Side-chain edits in a nanobody against the putative enoyl-CoA hydratase echA8

This site on echA8, a putative enoyl-CoA hydratase from Bacillales, posed a problem of mixed chemistry. Helices bearing methionine and leucine lay beside loops rich in charged residues, so a binder had to cover nonpolar surface while accommodating groups that are costly to remove from water.

Target sequence: MFNYETIQVNDEKPVLRVNLNRPEKANAMNAQMNQELDDVITRVRQNHDYRVIVFTGNGRVFSAGADMKEMSGILKDNPTDTTWIREDQLQRHEFLHKFDTLDQITVAAINGPMRGAGMALAMVCDFRIMAEEADGGLPEIERGLFFSGGGTPRLVNLVGPLKAKELIMLGETFTAEEADKMGLVNKVVPREELEAATDELVGKLTAKSFAPLRISKKIVNAAVPAIDPLLYYDAELQEAVMTAGGTADQMAGFEKAKK

Starting nanobody sequence: QWQLVESGGGLVQAGGSLRLSCTASGFPFSFFSMGWYRQTAGNEREWVAFITFSGETDYADSVKGRFTISRDNAKNTVYLQMNSLKPEDTAVYYCAASGSRDSKFRDFVDYWGQGTPVTVSS

The predicted pose of the binder on its target:
């Protein structure tokens, strides 16, 4: 019953396997993929026949993050009306919140590089197993933007504010070994062992009684400082950043300079 | 409508130099990494050089030390300086843009140019 265009869903109750399925586009998260990800978690949210959801990418990449070609088209079509930026960012916040509050245990099998929103998807999962050959990064600062949409407070909770500032403000990539050292992932394995290591973890999770398992997830999450609702204002701050600097001016000027 | 327009191709003697240019329009150039690719008759398009939106560069082994990629964001232009040209460098050279951050994503091209032929005679 899960028939999608940009994700592939394998229903193996009590496990649901969700593969990002734009491998020819580096699993870039366009509007369709965001919709389909939201739809799949919404459909399973109240169904306890599913206990564990595994996310991974088809092909050699986990996810490149936001679809820059799609974003370019929206900017071209809306050169002066920037409210879509705020709405997009608010939708990202709501998606991560919905994801975070799932009863199901979520596992990211990070098969390859992850960037920006793709890294945010991995970070919101309860568990992360990372291929040794994979890496990560938050490149938004290099584009004149910042990491928004709900990812920052989750990153701070995982690695602390010092490391989070480093990753966000310098925008550099980190290796799987660095991810392990800073506590971002549970385990690093060679790529060819990723599926087996993921299945081992999933087996341990599905062997537990589901009620105490899902309640334990909620208690752990409740012990983490609540995300201040004012952090949703990063959506308005991203709109302001995109319109204040060379980003919006360059796009508008670029369109005008084109004969 | 987006465009990538290559120029600077042509005929050159072995050991000589050419500078290819590619001017972009219709998309936010500074958000995109840029690359050069080439194709010989009957073969698949192969990667040559890549420059990220932050200016980091990478090259195919066959051109390291001879080719230099650079970009000028003010002119929305990427360049390929090709020195010490060999007959095996003969190909149609394509400019490409990618929303991807680094050369690990060089296979994922969002915009292709039409290509400019380069012929290196012996």
């Amino acid at each position: 019953m899960f028939n999608y265009e940009t994700i592939q869903v394998n229903d193996e109750k009590p496990v649901l396997r969700v593969n990002l399925n734009r491998p020819e586009k580096a699993n870039a998260m366009n509007a369709q993929m965001n919709q389909e990800l939201d739809d799949v978690i919404t459909r399973v949210r109240q169904n306890h026949d599913y206990r564990v959801i595994v996310f991974t990418g088809n092909g050699r990449v986990f996810s490149a993050g936001a679809d820059m070609k799609e974003m370019s088209g929206i900017l071209k079509d809306n050169p002066t009306d920037t409210t879509w930026i705020r709405e997009d960012q608010l939708q990202r916040h709501e998606f991560l919140h919905k994801f975070d509050t799932l009863d199901q245990i979520t596992v990211a099998a990070i098969n390859g590089p992850m960037r920006g929103a793709g890294m945010a998807l991995a970070m919101v999962c309860d568990f992360r197993i990372m291929a040794e050959e994979a890496d990560g990064g938050l490149p938004e600062i290099e584009r004149g933007l910042f990491f928004s949409g709900g990812g920052t407070p989750r990153l701070v909770n995982l690695v602390g504010p010092l490391k989070a500032k480093e990753l966000i403000m310098l925008g550099e990539t980190f290796t799987a070994e660095e991810a392990d050292k800073m506590g971002l992932v549970n385990k690093v394995v060679p790529r060819e062992e990723l599926e087996a290591a993921t299945d081992e973890l999933v087996g341990k999770l599905t062997a537990k009684s589901f009620a105490p398992l899902r309640i334990s997830k909620k208690i752990v999450n409740a012990a983490v400082p609540a995300i201040d609702p004012l952090l949703y204002y990063d959506a308005e701050l991203q709109e302001a950043v995109m319109t204040a600097g060379g980003t919006a001016d360059q796009m508008a000027g670029f369109e005008k300079a084109k004969k | 409508q987006w465009q990538l327009v290559e120029s600077g191709g042509g005929l050159v003697q072995a050991g000589g130099s050419l500078r290819l240019s590619c001017t972009a329009s219709g998309f936010p150039f500074s958000f995109f990494s840029m690359g050069w690719y080439r194709q010989t008759a009957g073969n698949e398009r192969e990667w040559v050089a890549f420059i990220t939106f932050s200016g980091e560069t990478d090259y195919a082994d066959s051109v390291k030390g001879r080719f230099t990629i650079s970009r000028d964001n003010a002119k929305n232009t990427v360049y390929l300086q090709m020195n010490s040209l060999k007959p095996e460098d003969t190909a149609v050279y394509y400019c490409a843009a990618s929303g991807s951050r680094d050369s690990k994503f060089r296979d994922f091209v969002d915009y292709w140019g039409q290509g400019t032929p380069v012929t290196v005679s012996s």

All structures and changes in binding came from computation, not measurement. Numbering ran sequentially along each chain, without an antibody scheme.

At the start, the binder's CDR1 loop lay mainly against the helices, CDR2 met target Glu142 and Arg143, and CDR3 reached across the loops around target Arg60 and Arg115. Each trial edited the running best, initially this starting nanobody.

Trial 1. Glu56→Lys changed a CDR2 residue with no lasting target contact, and Phe105→Leu replaced a CDR3 ring resting on target Ala26, Val61, Ala64, Pro113 and Arg115. Carrying both, the binder formed a stronger predicted interaction than the starting design and became the running best. Lys56 made a salt bridge with target Glu142, while Leu105 kept only the packing against Pro113. The new charge pair may have outweighed the lost packing, though neither edit was tested alone.

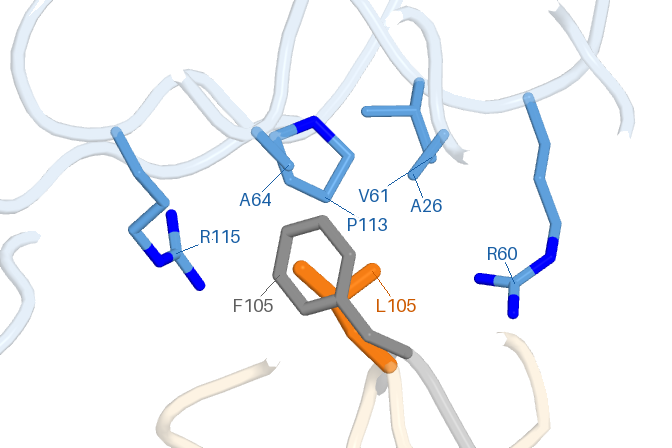
Phe105→Leu, with the old side chain gray, the new one orange, and target residues including Val61, Pro113 and Arg115 blue. Dashes in these pictures mark polar contacts in a single prediction; some don't hold up in repeat predictions, and the text doesn't count them.

Trial 2. Gly99→Val and Lys104→Asn both fell in CDR3. Their backbones had hydrogen-bonded to target Arg143 and Arg60, respectively, and Lys104 had formed a salt bridge with target Asp135. In predicted binding, the advantage went to the running best by a wide margin. The variant could not be placed reliably on the target. Branched valine may have crowded the space around glycine, and neutral asparagine could not preserve the salt bridge.

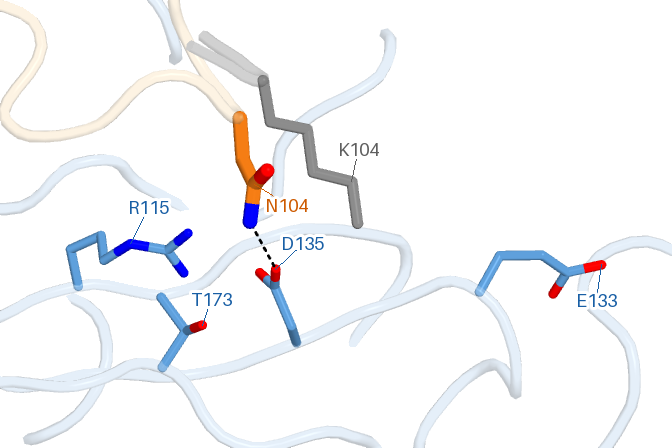
Lys104→Asn beside target Arg115, Glu133, Asp135 and Thr173.

Trial 3. Phe31→Lys replaced a CDR1 residue that lay against target Met68, Met242 and Thr247 and bonded through its backbone to Arg143. Phe53→Tyr added a hydroxyl to a CDR2 ring on target Glu142 and Arg143. Set against the running best, the variant was far inferior in predicted binding. No dependable bound arrangement emerged. Burying a charge between methionines was a plausible cost, although the tyrosine may also have contributed.

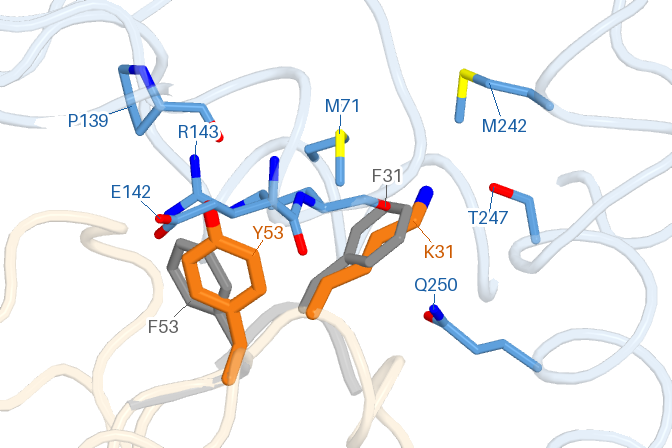
Phe31→Lys and Phe53→Tyr, overlaid on the earlier pose, with target Glu142, Arg143, Met242 and Thr247.

Trial 4. Phe27→Lys altered a CDR1 residue that grazed target Ser72, and Phe108→Tyr altered a CDR3 ring nestled among target Glu24, Lys25, Ala26, Arg60 and Val61. With these in place, computed binding fell sharply. Tyr108 kept the same neighbours and Lys27 reached target Gly253 and Phe254, but binder Pro28 left target Ser72 and binder Arg101 lost its salt bridge to Glu142. These shifts did not clearly explain so large a drop.

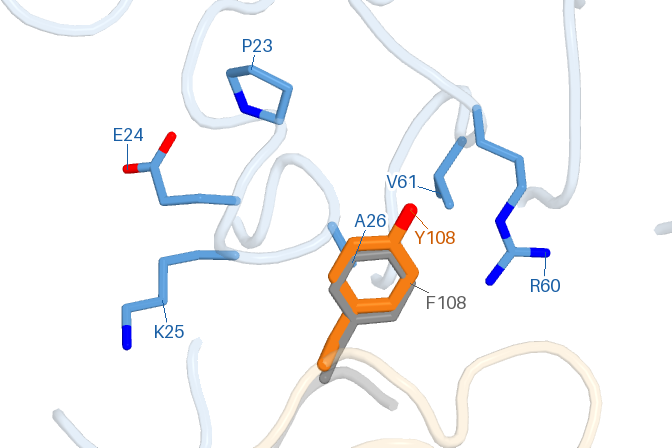
Phe108→Tyr among target Glu24, Lys25, Ala26, Arg60 and Val61.

Trial 5. Phe32→Leu removed a CDR1 ring from target Met68 and Ser72, while Phe53→Lys removed the ring on target Glu142 and Arg143. The prediction was that introducing them would weaken binding greatly. The model settled on no trustworthy complex. Although lysine might have paired with Glu142, losing one or both flat aromatic surfaces probably mattered more.

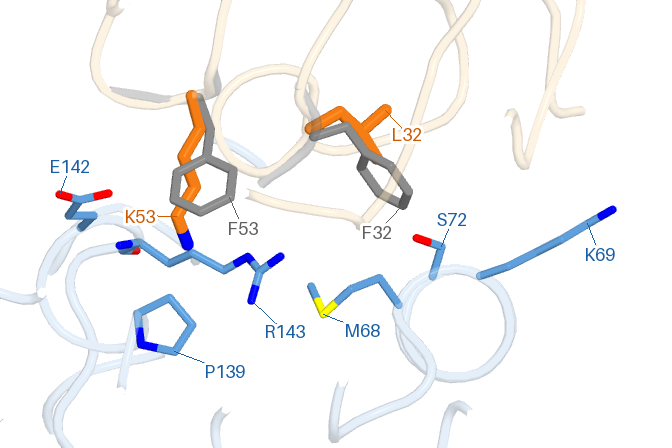
Phe53→Lys and Phe32→Leu, superimposed on the earlier pose, with target Met68, Ser72, Glu142 and Arg143.

Trial 6. In CDR3, Asp107→Ile replaced the salt-bridge partner of target Arg60, and Phe108→Glu replaced the ring between the target's Ala26 and Val61 loops. Carrying these edits, the binder formed a much weaker predicted interaction than the running best. Its position on the target was uncertain. Exchanging the acidic and nonpolar roles likely suited neither spot, since isoleucine could not pair with arginine and glutamate would lie near target Glu24.

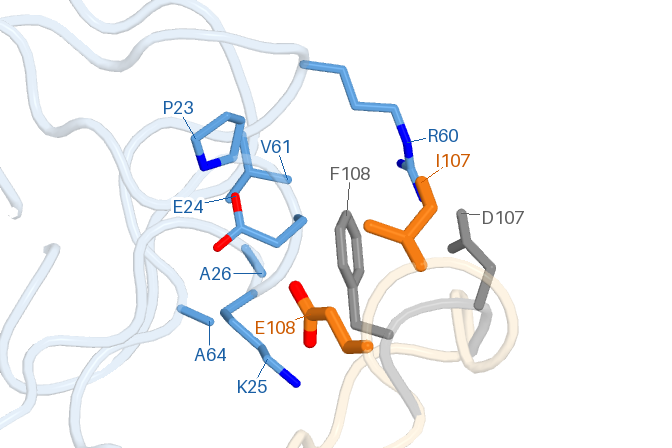
Phe108→Glu and Asp107→Ile, mapped onto the earlier pose, with target Glu24, Ala26, Arg60 and Val61.

Trial 7. Pro28→Ile and Phe31→Tyr changed CDR1, where proline had touched target Ser72 and phenylalanine had rested on target Met68, Met242 and Thr247. The advantage in predicted binding went to the variant, which became the running best. Ile28 lay against target Ser72, Leu75, Thr247, Gln250 and Phe254, and its backbone hydrogen-bonded to Ser72. Tyr31 kept the backbone bond to target Arg143, reached Ser72 and Leu75, and hydrogen-bonded to the Met242 backbone. Replacing proline freed a backbone NH and tyrosine supplied a hydroxyl, so the pair plausibly combined fuller packing with well-placed polar groups.

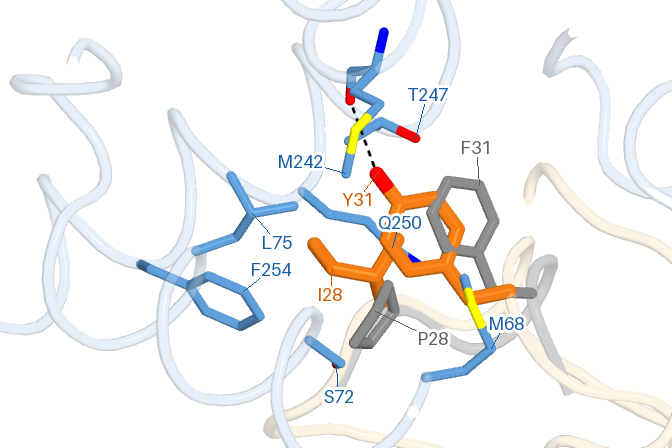
Phe31→Tyr and Pro28→Ile with target Met68, Ser72, Leu75, Met242 and Phe254.

Trial 8. Phe27→Thr shortened a residue that skimmed target Ser72, Gln250 and Phe254, while Gly99→Trp added a large ring where the backbone bonded to target Arg143. Compared with the running best, the variant showed far inferior computed binding. No reliable placement was found. As with valine, excess bulk at position 99 was a likely cause, though the threonine's share remained unknown.

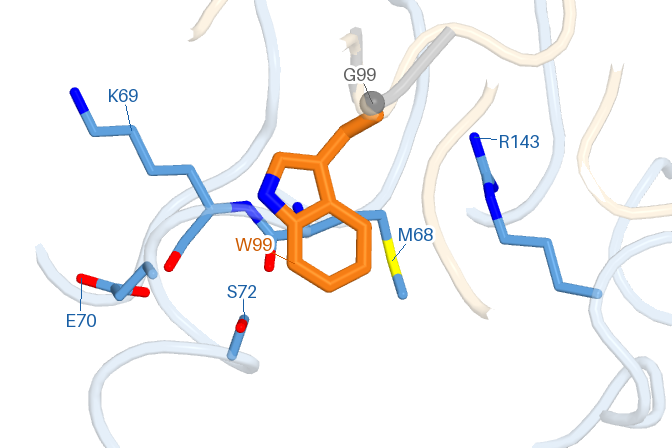
Gly99→Trp, overlaid on the earlier pose, with target Met68, Lys69, Ser72 and Arg143.

Trial 9. Gly26→Met extended a CDR1 residue at the fringe of target Lys76 and Phe254, and Tyr111→Asp replaced a CDR3 ring lying on target Lys69. With both in place, predicted binding fell. Met26 only brushed Phe254, Asp111 held no stable contact, and binder Ile28 and Tyr31 lost some packing. A ring along the lysine's hydrocarbon stem may have been worth more than an opposite charge nearby.

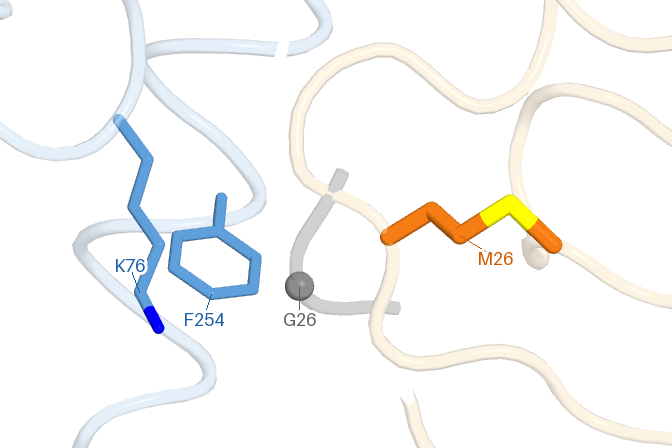
Gly26→Met near target Lys76 and Phe254.

Trial 10. Asp107→Asn neutralized the partner of target Arg60, and Tyr111→Gln replaced the ring on target Lys69. Introducing them was predicted to weaken binding severely. Asn107 scarcely reached Arg60, Gln111 found no steady partner, and binder Lys104 lost its backbone bond to Arg60. Because asparagine resembles aspartate in shape, the result suggested a need for the charge, although the tyrosine was lost too.

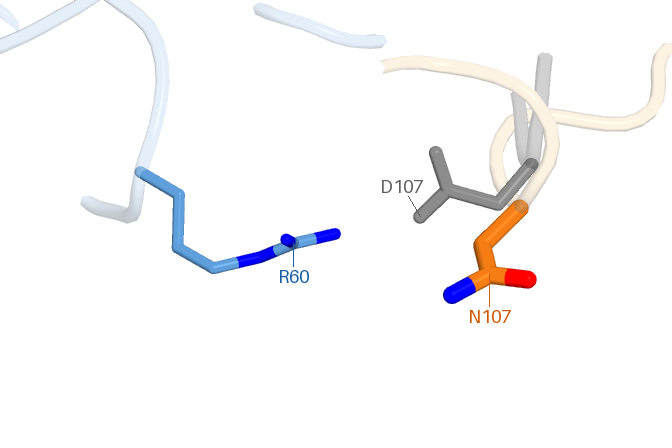
Asp107→Asn beside target Arg60.

Trial 11. Phe27→Met changed the residue loosely adjoining target Ser72, Gln250 and Phe254, and Phe53→Thr shrank the side chain on target Glu142 and Arg143. Carrying the pair, the binder formed a far weaker modelled interaction than the running best. Its bound geometry was unresolved. Threonine was perhaps too short to cover those side chains, but a role for Phe27 in shaping CDR1 was also possible.

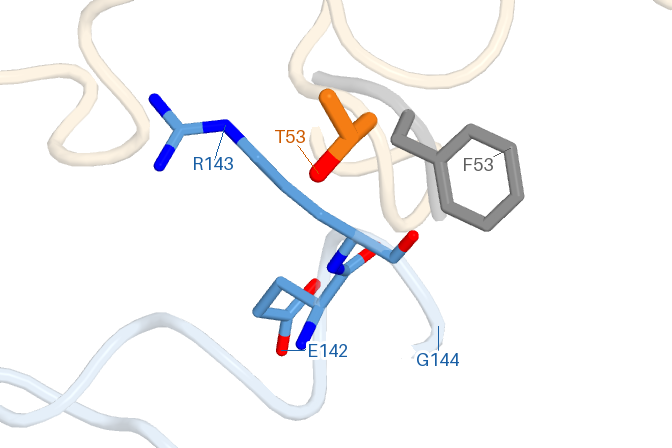
Phe53→Thr, superimposed on the earlier pose, with target Glu142, Arg143 and Gly144.

Trial 12. In CDR1, Ser30→Arg enlarged a residue in light contact with target Arg143, Thr247 and Gln250, while Phe32→Ile replaced the ring on target Lys69 and Ser72. Predicted binding favored the running best by a large margin. No credible complex was obtained. The new arginine may have been crowded or repelled by Arg143, and isoleucine may have fitted poorly where a flat ring had been.

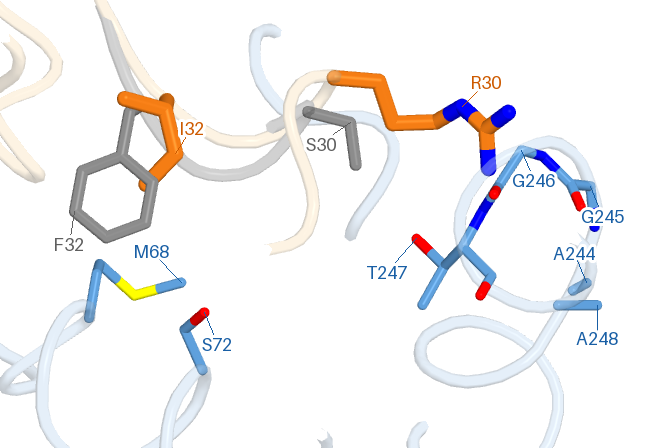
Phe32→Ile and Ser30→Arg, mapped onto the earlier pose, with target Met68, Ser72, Gly246 and Thr247.

Trial 13. Ser54→Arg replaced a CDR2 hydrogen-bond partner of target Glu142, and Ser100→Asp changed a CDR3 residue just touching target Arg143. Set against the running best, the variant's expected binding was far inferior. Arg54 leaned on Glu142 without a salt bridge, whereas Asp100 formed one with target Arg115. That gain was perhaps outweighed by the missing serine bond and by packing lost at binder Tyr31, Phe32 and Arg101, though other CDR1 contacts appeared.

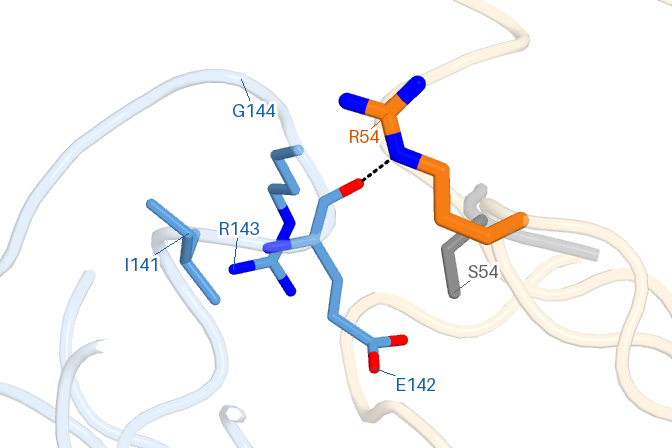
Ser54→Arg beside target Ile141, Glu142, Arg143 and Gly144.

Trial 14. Lys104→Arg changed a residue that paired with target Asp135 and hydrogen-bonded to Arg60 and Glu133. Phe108→Glu replaced the ring between the target's Ala26 and Val61 loops. With these in place, predicted binding dropped steeply. Arg104 kept no persistent contact despite retaining the charge, and Glu108 touched only Ala26. Glutamate probably could not fill the ring's place, and arginine may have missed the lysine's geometry.

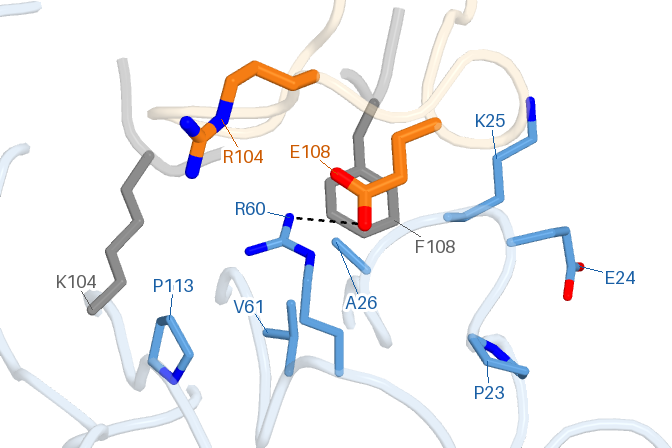
Phe108→Glu and Lys104→Arg with target Ala26, Arg60, Val61 and Pro113.

Trial 15. Phe32→Trp enlarged the ring on target Lys69 and Ser72, and Asp110→Arg reversed the charge of a CDR3 residue against the same lysine. If both were introduced, binding was expected to weaken substantially. The variant had no well-defined position on the target. Crowding by tryptophan or repulsion between arginine and Lys69 could have been responsible.

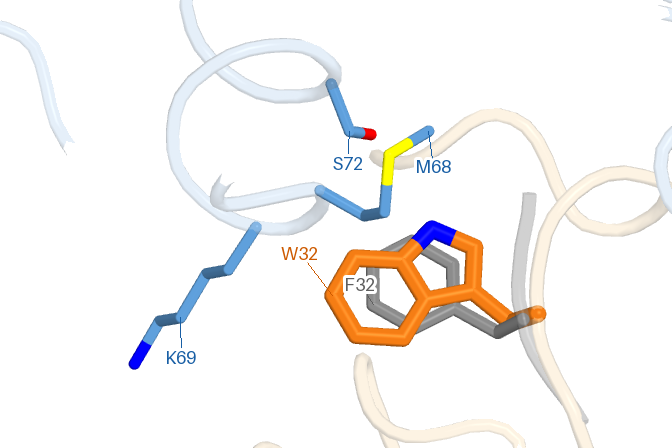
Phe32→Trp, overlaid on the earlier pose, with target Met68, Lys69 and Ser72.

Trial 16. Gly99→Ala added a methyl group where the backbone bonded to target Arg143. Arg101→Leu replaced a CDR3 residue that rested on target Pro139 and hydrogen-bonded to the Gly171 backbone. Carrying both, the binder formed a stronger predicted interaction than the running best and took its place. Ala99 kept its bond and reached target Met68, while Leu101 lay against Pro139 and Arg143. Binder Ser54 gained a backbone-to-backbone bond with target Glu142 as binder Phe53 lost its packing there. A methyl apparently fitted where larger groups had not, and leucine may have relieved repulsion near Arg143, but their contributions could not be separated.

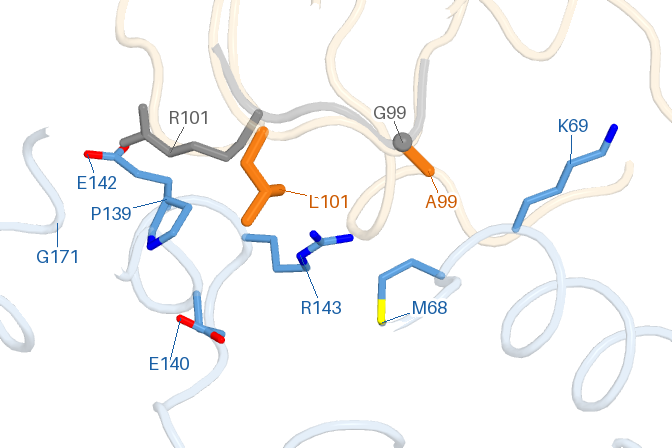
Arg101→Leu and Gly99→Ala with target Met68, Pro139, Glu142, Arg143 and Gly171.

The best design overall carried Pro28→Ile, Phe31→Tyr, Glu56→Lys, Gly99→Ala, Arg101→Leu and Phe105→Leu. It ranked far above the start in predicted binding, and its interface was modelled with confidence.

Final sequence: QWQLVESGGGLVQAGGSLRLSCTASGFIFSYFSMGWYRQTAGNEREWVAFITFSGKTDYADSVKGRFTISRDNAKNTVYLQMNSLKPEDTAVYYCAASASLDSKLRDFVDYWGQGTPVTVSS

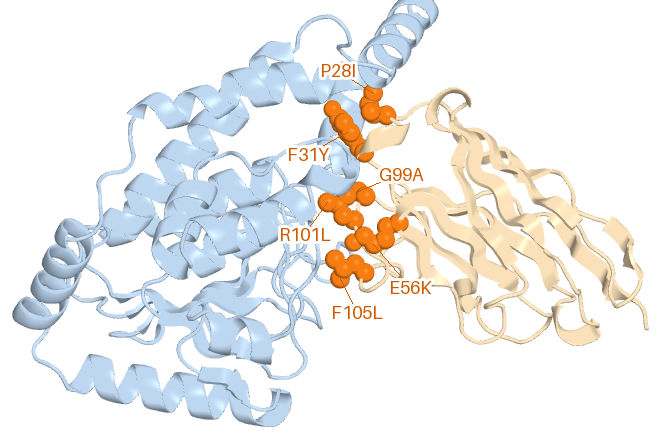
The final complex, with the target pale blue, the binder pale orange and side chains differing from the start as orange spheres.

Because all edits came in pairs, the preferences at single positions remained inferences. Against the target's helices, the predictions favored a largely nonpolar CDR1: a branched aliphatic residue at 28 near target Leu75 and Phe254, tyrosine at 31 among the methionines, and phenylalanine at 32 on Lys69 and Ser72. Around target Pro139, Glu142 and Arg143, they favored the binder's aromatic Phe53, hydrogen-bonding Ser54, small Ala99 and nonpolar Leu101. Binder Lys56 also belonged to this group, although it ended up touching Glu142 without a salt bridge.

Across the rest of CDR3, the favored design paired binder Asp102, Lys104 and Asp107 with the opposite charges of target Arg115, Asp135 and Arg60. Binder Leu105 covered target Val61 and Pro113, Phe108 sat between the target's Ala26 and Val61 loops, and Asp110 and Tyr111 met target Lys69. The predictions disfavored variants that put charges in place of interface rings, exceeded alanine's size at 99, introduced arginine at 30, 54, 104 or 110, removed the acid at 107, or replaced phenylalanine at 27, 32, 53 or 108.